# Fitting a minibinder to a sulfur carrier protein

A phenylalanine sits just ahead of a histidine and two glycines in the C-terminal tail of our target, an archaeal molybdopterin synthase sulfur carrier subunit. The starting binder, a helical protein of 88 residues, meets this tail and the neighbouring strands and loops.

Target: MGKVVLYGELARRAGTREINVNTTGRTVLEILFNIAEQYNIKDLLFAKGKVRPFYLILIDGKDFLTLGLLNKQIEEEKEIKVIPVFHGGKS

Starting binder: QTKEEILKAYLKEVEEEIEEDPGNEEGGYFEKAIESVRKGKKEEAKKYVKKIVEIARKGFEPDEYEEYKRIVIKYFFKRIKLLMELLQ

Co-folded model of the target and the binder:
Amino acid sequence: MGKVVLYGELARRAGTREINVNTTGRTVLEILFNIAEQYNIKDLLFAKGKVRPFYLILIDGKDFLTLGLLNKQIEEEKEIKVIPVFHGGKS
Amino acid sequence: QTKEEILKAYLKEVEEEIEEDPGNEEGGYFEKAIESVRKGKKEEAKKYVKKIVEIARKGFEPDEYEEYKRIVIKYFFKRIKLLMELLQ
Repeated sequence: MGKVVLYGELARRAGTREINVNTTGRTVLEILFNIAEQYNIKDLLFAKGKVRPFYLILIDGKDFLTLGLLNKQIEEEKEIKVIPVFHGGKS
Repeated sequence: QTKEEILKAYLKEVEEEIEEDPGNEEGGYFEKAIESVRKGKKEEAKKYVKKIVEIARKGFEPDEYEEYKRIVIKYFFKRIKLLMELLQ
């Protein structure tokens, strides 16, 4: 089973740092959108249907956001780190 | 979608986000980091990223902050280096 690791204000508002999820056969964007709705962090992480640009989305040491990989299906169970670069992710 | 198209789209999204939140101190430092990248000044760009990290300190427990700082400096600076390659 894969997981999503939330940092900073995401973790505080969600009430957890780690969320176990199945990642195989799903895109990062799909996983993050579902988690954001379930844990009430959508306004922190998303704007206009897209992940806000001041996040690092790390999988296997790769910055998926600027590599353009958010819409590519994940082939294995993976750990997805979601790190707000700016304090709180919203100002 | 090419690497160049992805990074140019990213810069456009950054510009839009900053315009929608004028006065965001971290946004101001990010713009200065990008300007430094355009001039090929890697150490100046790293200095501005460190300012962003300093502002974020109060959002973390001390041990959480050290991990956050290490990650952001390493990976967000890598993002800035990719942007430098595009803009050179």

Every structure here, and every verdict on binding, is computed rather than measured. Each variant is built on the best design so far, the working design, and compared with it. Binder residues are spelled out (lysine 58); three-letter names (Phe86) belong to the target.

## Variant 1

Lysine 58 to leucine, in helix 3, comes with phenylalanine 60 to leucine in the following loop. The lysine lies against target His87, the phenylalanine against Gly8. With both replacements, the complex is predicted to form more readily, and they are kept. Leucine 60 takes over His87, leucine 58 makes no lasting contact, and binder glutamates gain salt bridges to Arg12 and Arg17. Either replacement could be responsible.

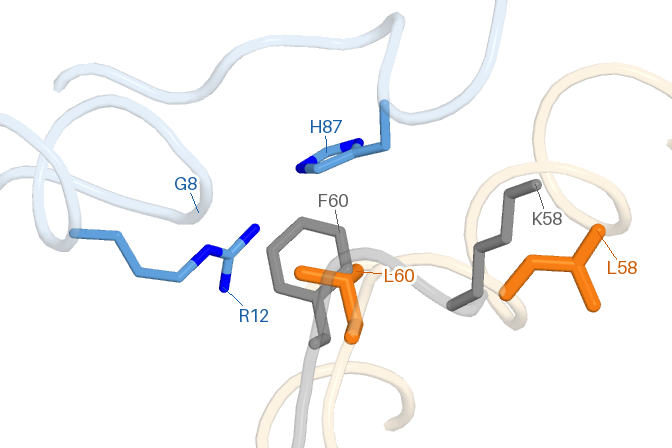
Lysine 58 and phenylalanine 60 to leucine near Gly8, Arg12 and His87, with old side chains gray, new ones orange and target residues blue. Each close-up shows one of several predicted models, with close polar atoms joined by dashes; a bond that most other predictions lack is treated as absent in the text.

## Variant 2

Glutamate 26 to glutamine is paired with phenylalanine 76 to arginine. The glutamate, in helix 2, rests on Phe86 and hydrogen-bonds to the backbone of His87, Gly88 and Gly89; the phenylalanine, in helix 4, covers Leu56 and Val85. Relative to the working design, the pair greatly weakens the predicted association. The binder shifts, glutamine bonds only to the Phe86 backbone, and arginine merely grazes Leu56. Losing the carboxylate and putting charge on a hydrophobic patch probably both cost.

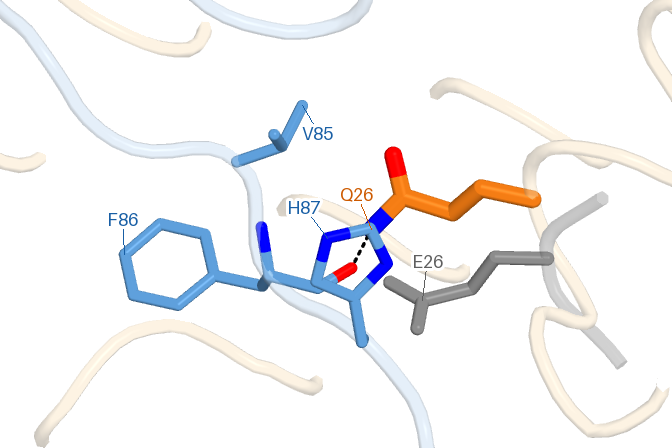
Glutamate 26 to glutamine beside Val85, Phe86 and His87, with the old binder overlaid on the new pose.

## Variant 3

Glutamate 17 to arginine, in helix 1, accompanies phenylalanine 30 to valine, in helix 2. Both old residues touch Phe54, and the glutamate forms a salt bridge with Arg52. Predicted affinity falls sharply. Arginine 17 now puts positive charge beside Arg52, a likely repulsion, while valine 30 leaves Phe54 for Phe86.

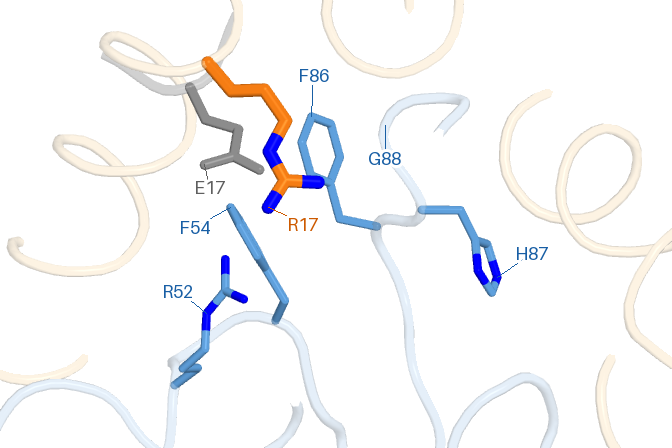
Glutamate 17 to arginine near Arg52, Phe54 and Phe86, with the old binder overlaid on the new pose.

## Variant 4

The replacements are asparagine 24 to valine, in a loop touching Gly89, and tyrosine 68 to leucine, in helix 4. The tyrosine contacts Val85 and His87 and hydrogen-bonds to the Val85 backbone. According to the prediction, this variant binds worse than the working design. Valine reaches Phe54 and Phe86, leucine turns to Tyr7 and Ile83, and glutamate 26 comes off Phe86. The tail may be held less well, though neither replacement can be singled out.

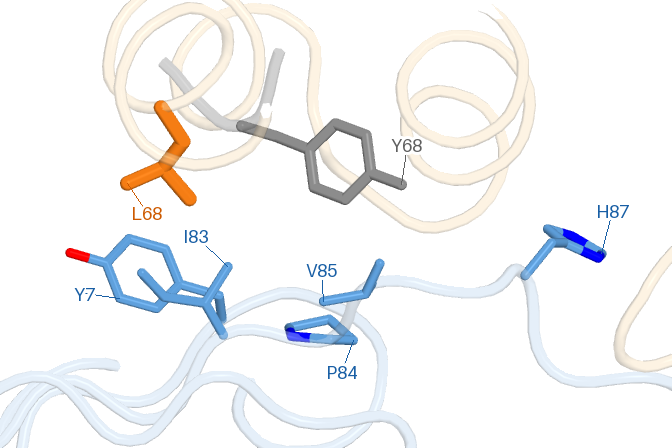
Tyrosine 68 to leucine among Tyr7, Ile83, Val85 and His87.

## Variant 5

Glutamate 26 to proline changes the residue that bonds to the tail, and glutamate 67 to leucine changes a helix 4 partner of Tyr7 and Arg17. The complex is expected to form far less readily. Proline still touches Phe86, but the tail hydrogen bonds vanish, and leucine only brushes Tyr7. Neither nonpolar side chain can reproduce a carboxylate's interactions, which probably explains the loss.

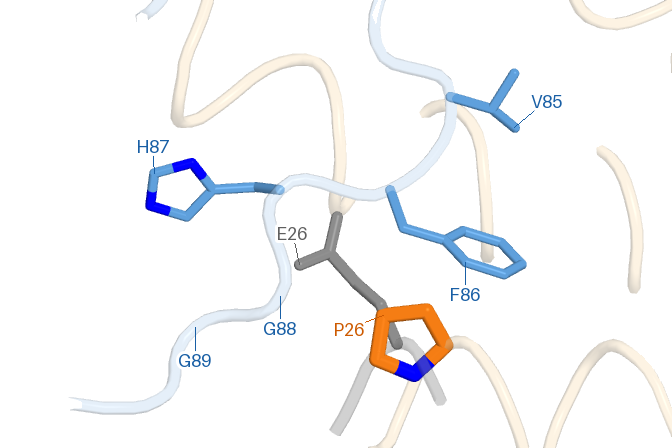
Glutamate 26 to proline beside Phe86, His87, Gly88 and Gly89.

## Variant 6

Glutamate 13 to aspartate and valine 14 to alanine shorten two neighbours in helix 1. Both touch Pro53; the glutamate also pairs with Lys50, and the valine meets Phe54. The modelled association strengthens, and this becomes the working design. Aspartate keeps the salt bridge and alanine keeps both contacts. Smaller side chains may seat the helix more comfortably, but the contacts show no clear cause.

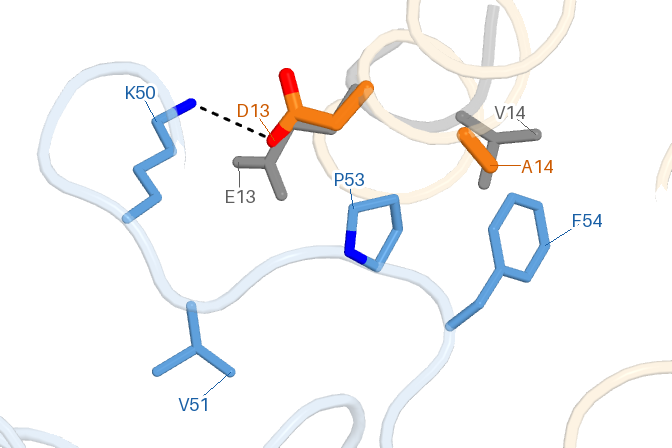
Glutamate 13 to aspartate and valine 14 to alanine against Lys50, Pro53 and Phe54.

## Variant 7

Alanine 14 to valine, over Pro53 and Phe54, joins tyrosine 75 to phenylalanine and arginine 79 to leucine in helix 4. The tyrosine lies on Leu56, Leu58 and Gly61. The arginine hydrogen-bonds to the Pro53 and Tyr55 backbones and pairs with target Asp63. Computed affinity drops steeply. Valine keeps alanine's contacts, phenylalanine touches Leu56 and Thr66, and leucine finds no stable partner. The arginine's lost polar network is the likeliest cause among the three.

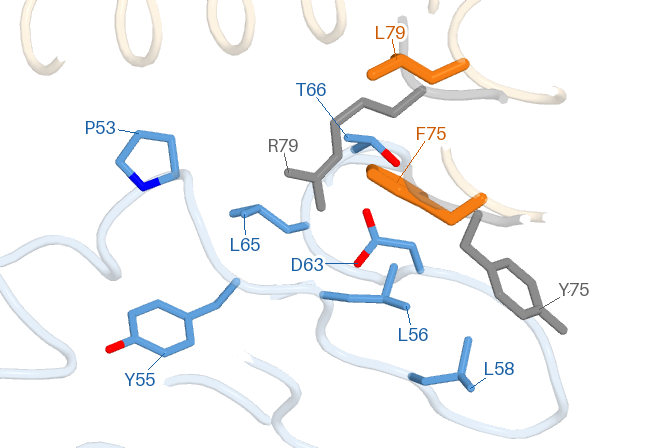
Tyrosine 75 to phenylalanine and arginine 79 to leucine near Pro53, Tyr55, Leu56 and Asp63.

## Variant 8

Glutamate 26 to leucine, at the tail, comes with glutamate 64 to methionine, where helix 4 bonds to the Gly8 backbone and pairs with Arg12. The model has this variant binding worse than the working design. Leucine retains Phe86 and methionine lies against Tyr7 and Arg17, but the polar bonds are gone and other binder residues release His87. Hydrophobic contact seems a poor substitute here.

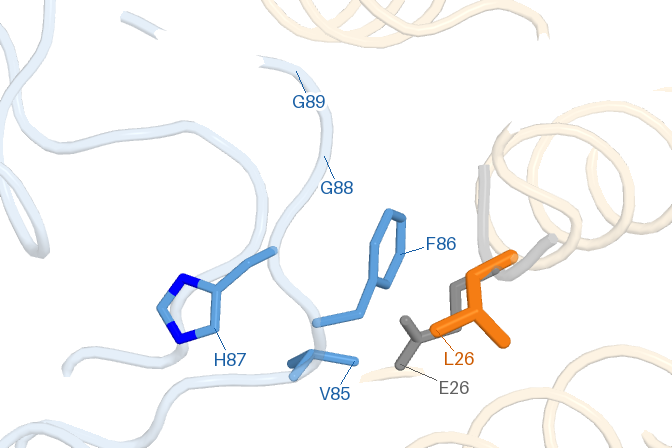
Glutamate 26 to leucine beside Phe86, His87, Gly88 and Gly89.

## Variant 9

Glutamate 17 to aspartate shortens the partner of Arg52, and isoleucine 52 to leucine reshapes a helix 3 contact with Phe86. The complex is predicted to form less readily. Both new residues keep their predecessors' partners, including the salt bridge, so the contacts leave this decline unexplained.

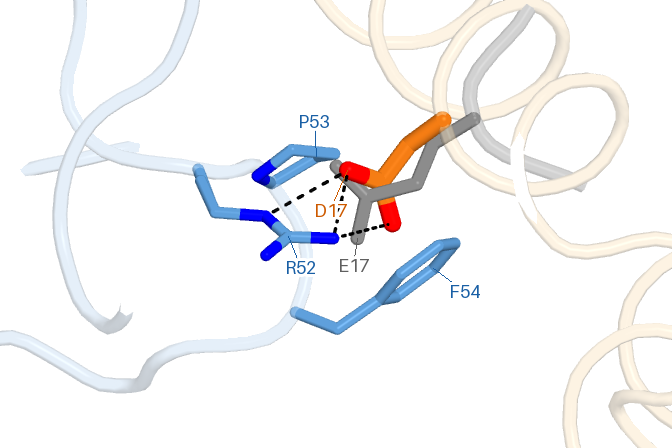
Glutamate 17 to aspartate beside Arg52, Pro53 and Phe54.

## Variant 10

Threonine 2 to serine alters a residue with no regular target contact, and isoleucine 6 to threonine alters one in helix 1 touching Thr66 and Gly68. The predicted association is essentially unchanged, and the working design stays. Serine remains unengaged and threonine 6 only skims the target, suggesting that this edge contributes little.

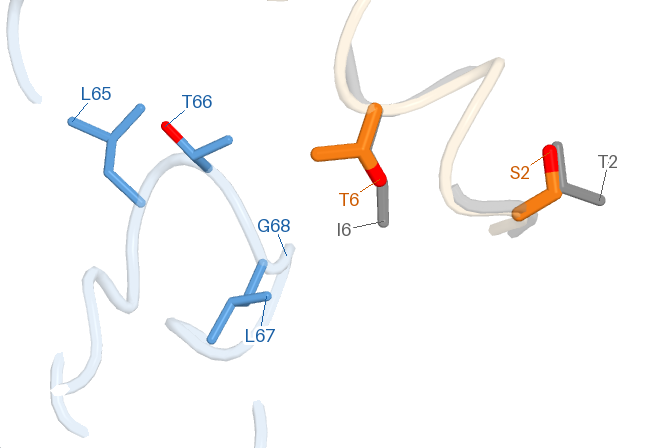
Threonine 2 to serine and isoleucine 6 to threonine, shown with Leu65, Thr66, Leu67 and Gly68.

## Variant 11

Isoleucine 6 to threonine returns, now with tyrosine 10 to isoleucine. This helix 1 tyrosine hydrogen-bonds to the Pro53 backbone and contacts Leu65 and Thr66. Modelled affinity holds about steady, and neither replacement is kept. Threonine touches Gly68 and isoleucine only Leu65. The tyrosine's hydrogen bond may be dispensable, or offset by a new one from tyrosine 75 to Gly61.

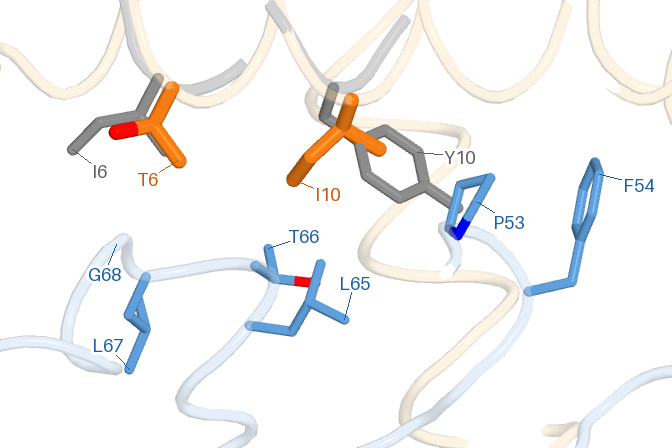
Isoleucine 6 to threonine and tyrosine 10 to isoleucine near Pro53, Leu65, Thr66 and Gly68.

## Variant 12

Aspartate 21 to glutamate and asparagine 24 to glutamate share a loop; the aspartate has no consistent partner, and the asparagine grazes Phe86. By prediction, this variant binds much like the working design, which stays. Glutamate 21 gains a salt bridge to Arg52, while glutamate 24 skims the tail. Lost contacts with Lys48 and Phe54 elsewhere may cancel the gain.

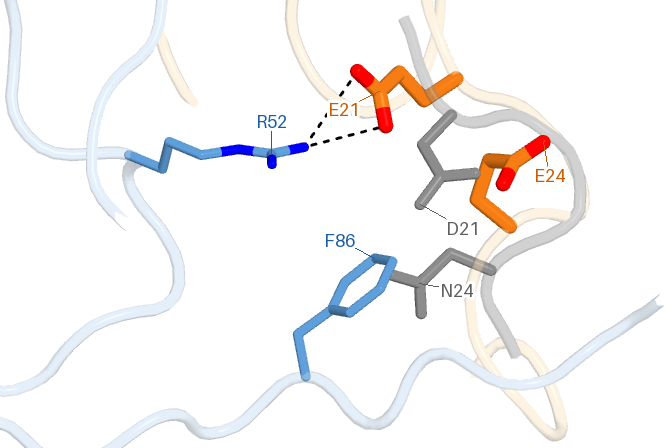
Aspartate 21 and asparagine 24 to glutamate near Arg52 and Phe86, with the old binder overlaid on the new pose.

## Variant 13

Asparagine 24 to tyrosine and glycine 27 to leucine, in helix 2, enlarge two residues that just reach Phe86. The complex is expected to form less readily. Tyrosine meets Lys90 and leucine meets Phe54 and Phe86, while glutamate 64 loses Arg12. The added bulk may crowd the tail, although the contacts do not establish that.

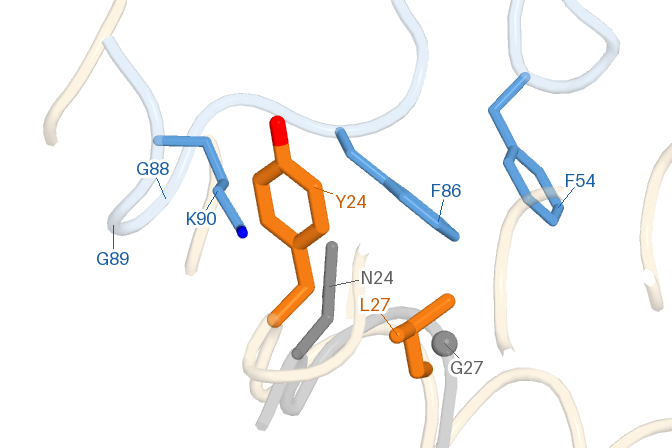
Asparagine 24 to tyrosine and glycine 27 to leucine near Phe54, Phe86 and Lys90.

## Variant 14

This variant combines aspartate 13 to serine, glycine 23 to phenylalanine and phenylalanine 76 to valine. The aspartate pairs with Lys50, the loop glycine brushes Lys90, and the phenylalanine spans Phe54 and Val85. Together they weaken the computed association. Serine loses the salt bridge, phenylalanine 23 finds no partner, and valine reaches only Val85. Lost charge and reduced hydrophobic cover are both plausible causes.

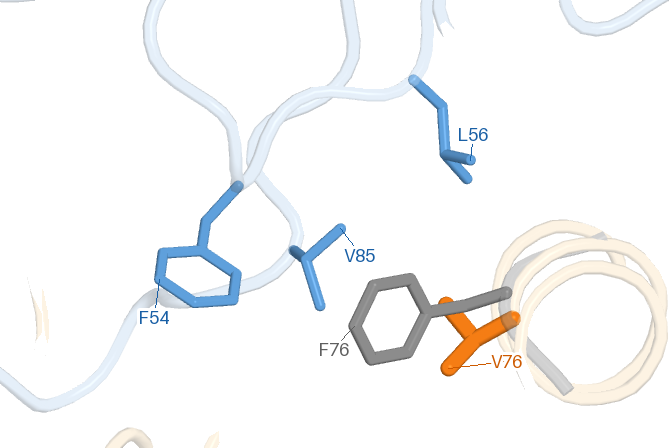
Phenylalanine 76 to valine near Phe54, Leu56 and Val85.

## Variant 15

Tyrosine 68 to leucine, leucine 82 to phenylalanine and methionine 84 to valine all lie in helix 4. Only the tyrosine is regularly engaged, at Val85 and His87. Predicted affinity rises, and all three enter the working design. Leucine 68 again contacts Tyr7 and Ile83, phenylalanine 82 reaches Thr66, and valine 84 stays clear. Since leucine 68 also appears in the poorer variant 4, the accompanying changes seem to matter.

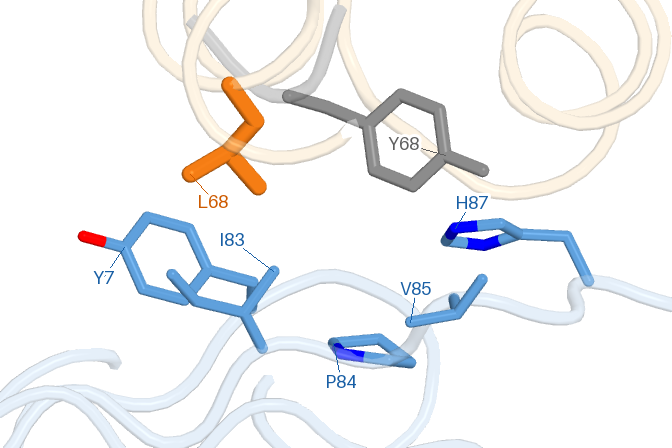
Tyrosine 68 to leucine among Tyr7, Ile83, Val85 and His87.

## Variant 16

Aspartate 13 to alanine, glycine 27 to aspartate and phenylalanine 30 to valine alter residues facing Lys50, Phe86 and Phe54, respectively. According to the prediction, this variant binds far worse than the working design. Alanine loses the salt bridge, aspartate hardly meets Phe86, and valine touches Phe54 and Phe86. Glutamate 26 also loses Phe86 and its His87 hydrogen bond, suggesting a loosened tail.

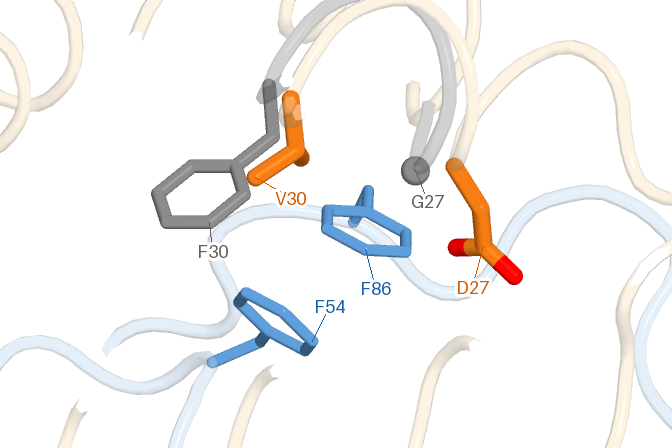
Glycine 27 to aspartate and phenylalanine 30 to valine near Phe54 and Phe86.

## The resulting design

Variant 15 is the best overall, carrying its own replacements and those of variants 1 and 6. It is predicted to bind far better than the start, with a confidently modelled interface.

Final binder: QTKEEILKAYLKDAEEEIEEDPGNEEGGYFEKAIESVRKGKKEEAKKYVKKIVEIARLGLEPDEYEELKRIVIKYFFKRIKFLVELLQ

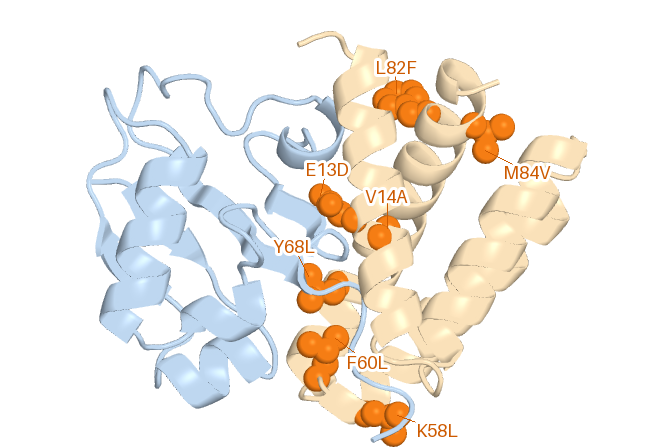
The final complex, target pale blue and binder pale orange, with side chains that differ from the start as orange spheres.

## What the target wants

Because the replacements come in groups, each preference is an inference. The predictions favor glutamate 26 bonded to the tail backbone, and arginine 79 linking Pro53, Tyr55 and Asp63. They favor acids opposite the target's basic residues: aspartate 13 at Lys50, glutamate 17 at Arg52, and glutamates 64 and 67 near Tyr7, Arg17 and Lys81.

The hydrophobic surface appears to suit phenylalanines 30 and 76 around Phe54 and Val85, tyrosine 75 on Leu56 and Leu58, and isoleucine 52 on Phe86. The improved designs add a small alanine 14 against Pro53, leucine 60 on His87, and leucine 68 together with phenylalanine 82. Positions 6 and 10 look tolerant.

The predictions argue against neutralizing those acids or arginine 79, placing positive charge at 17 or 76, shrinking phenylalanine 30 or 76, and adding hydrophobic bulk at 24 and 27 beside the tail.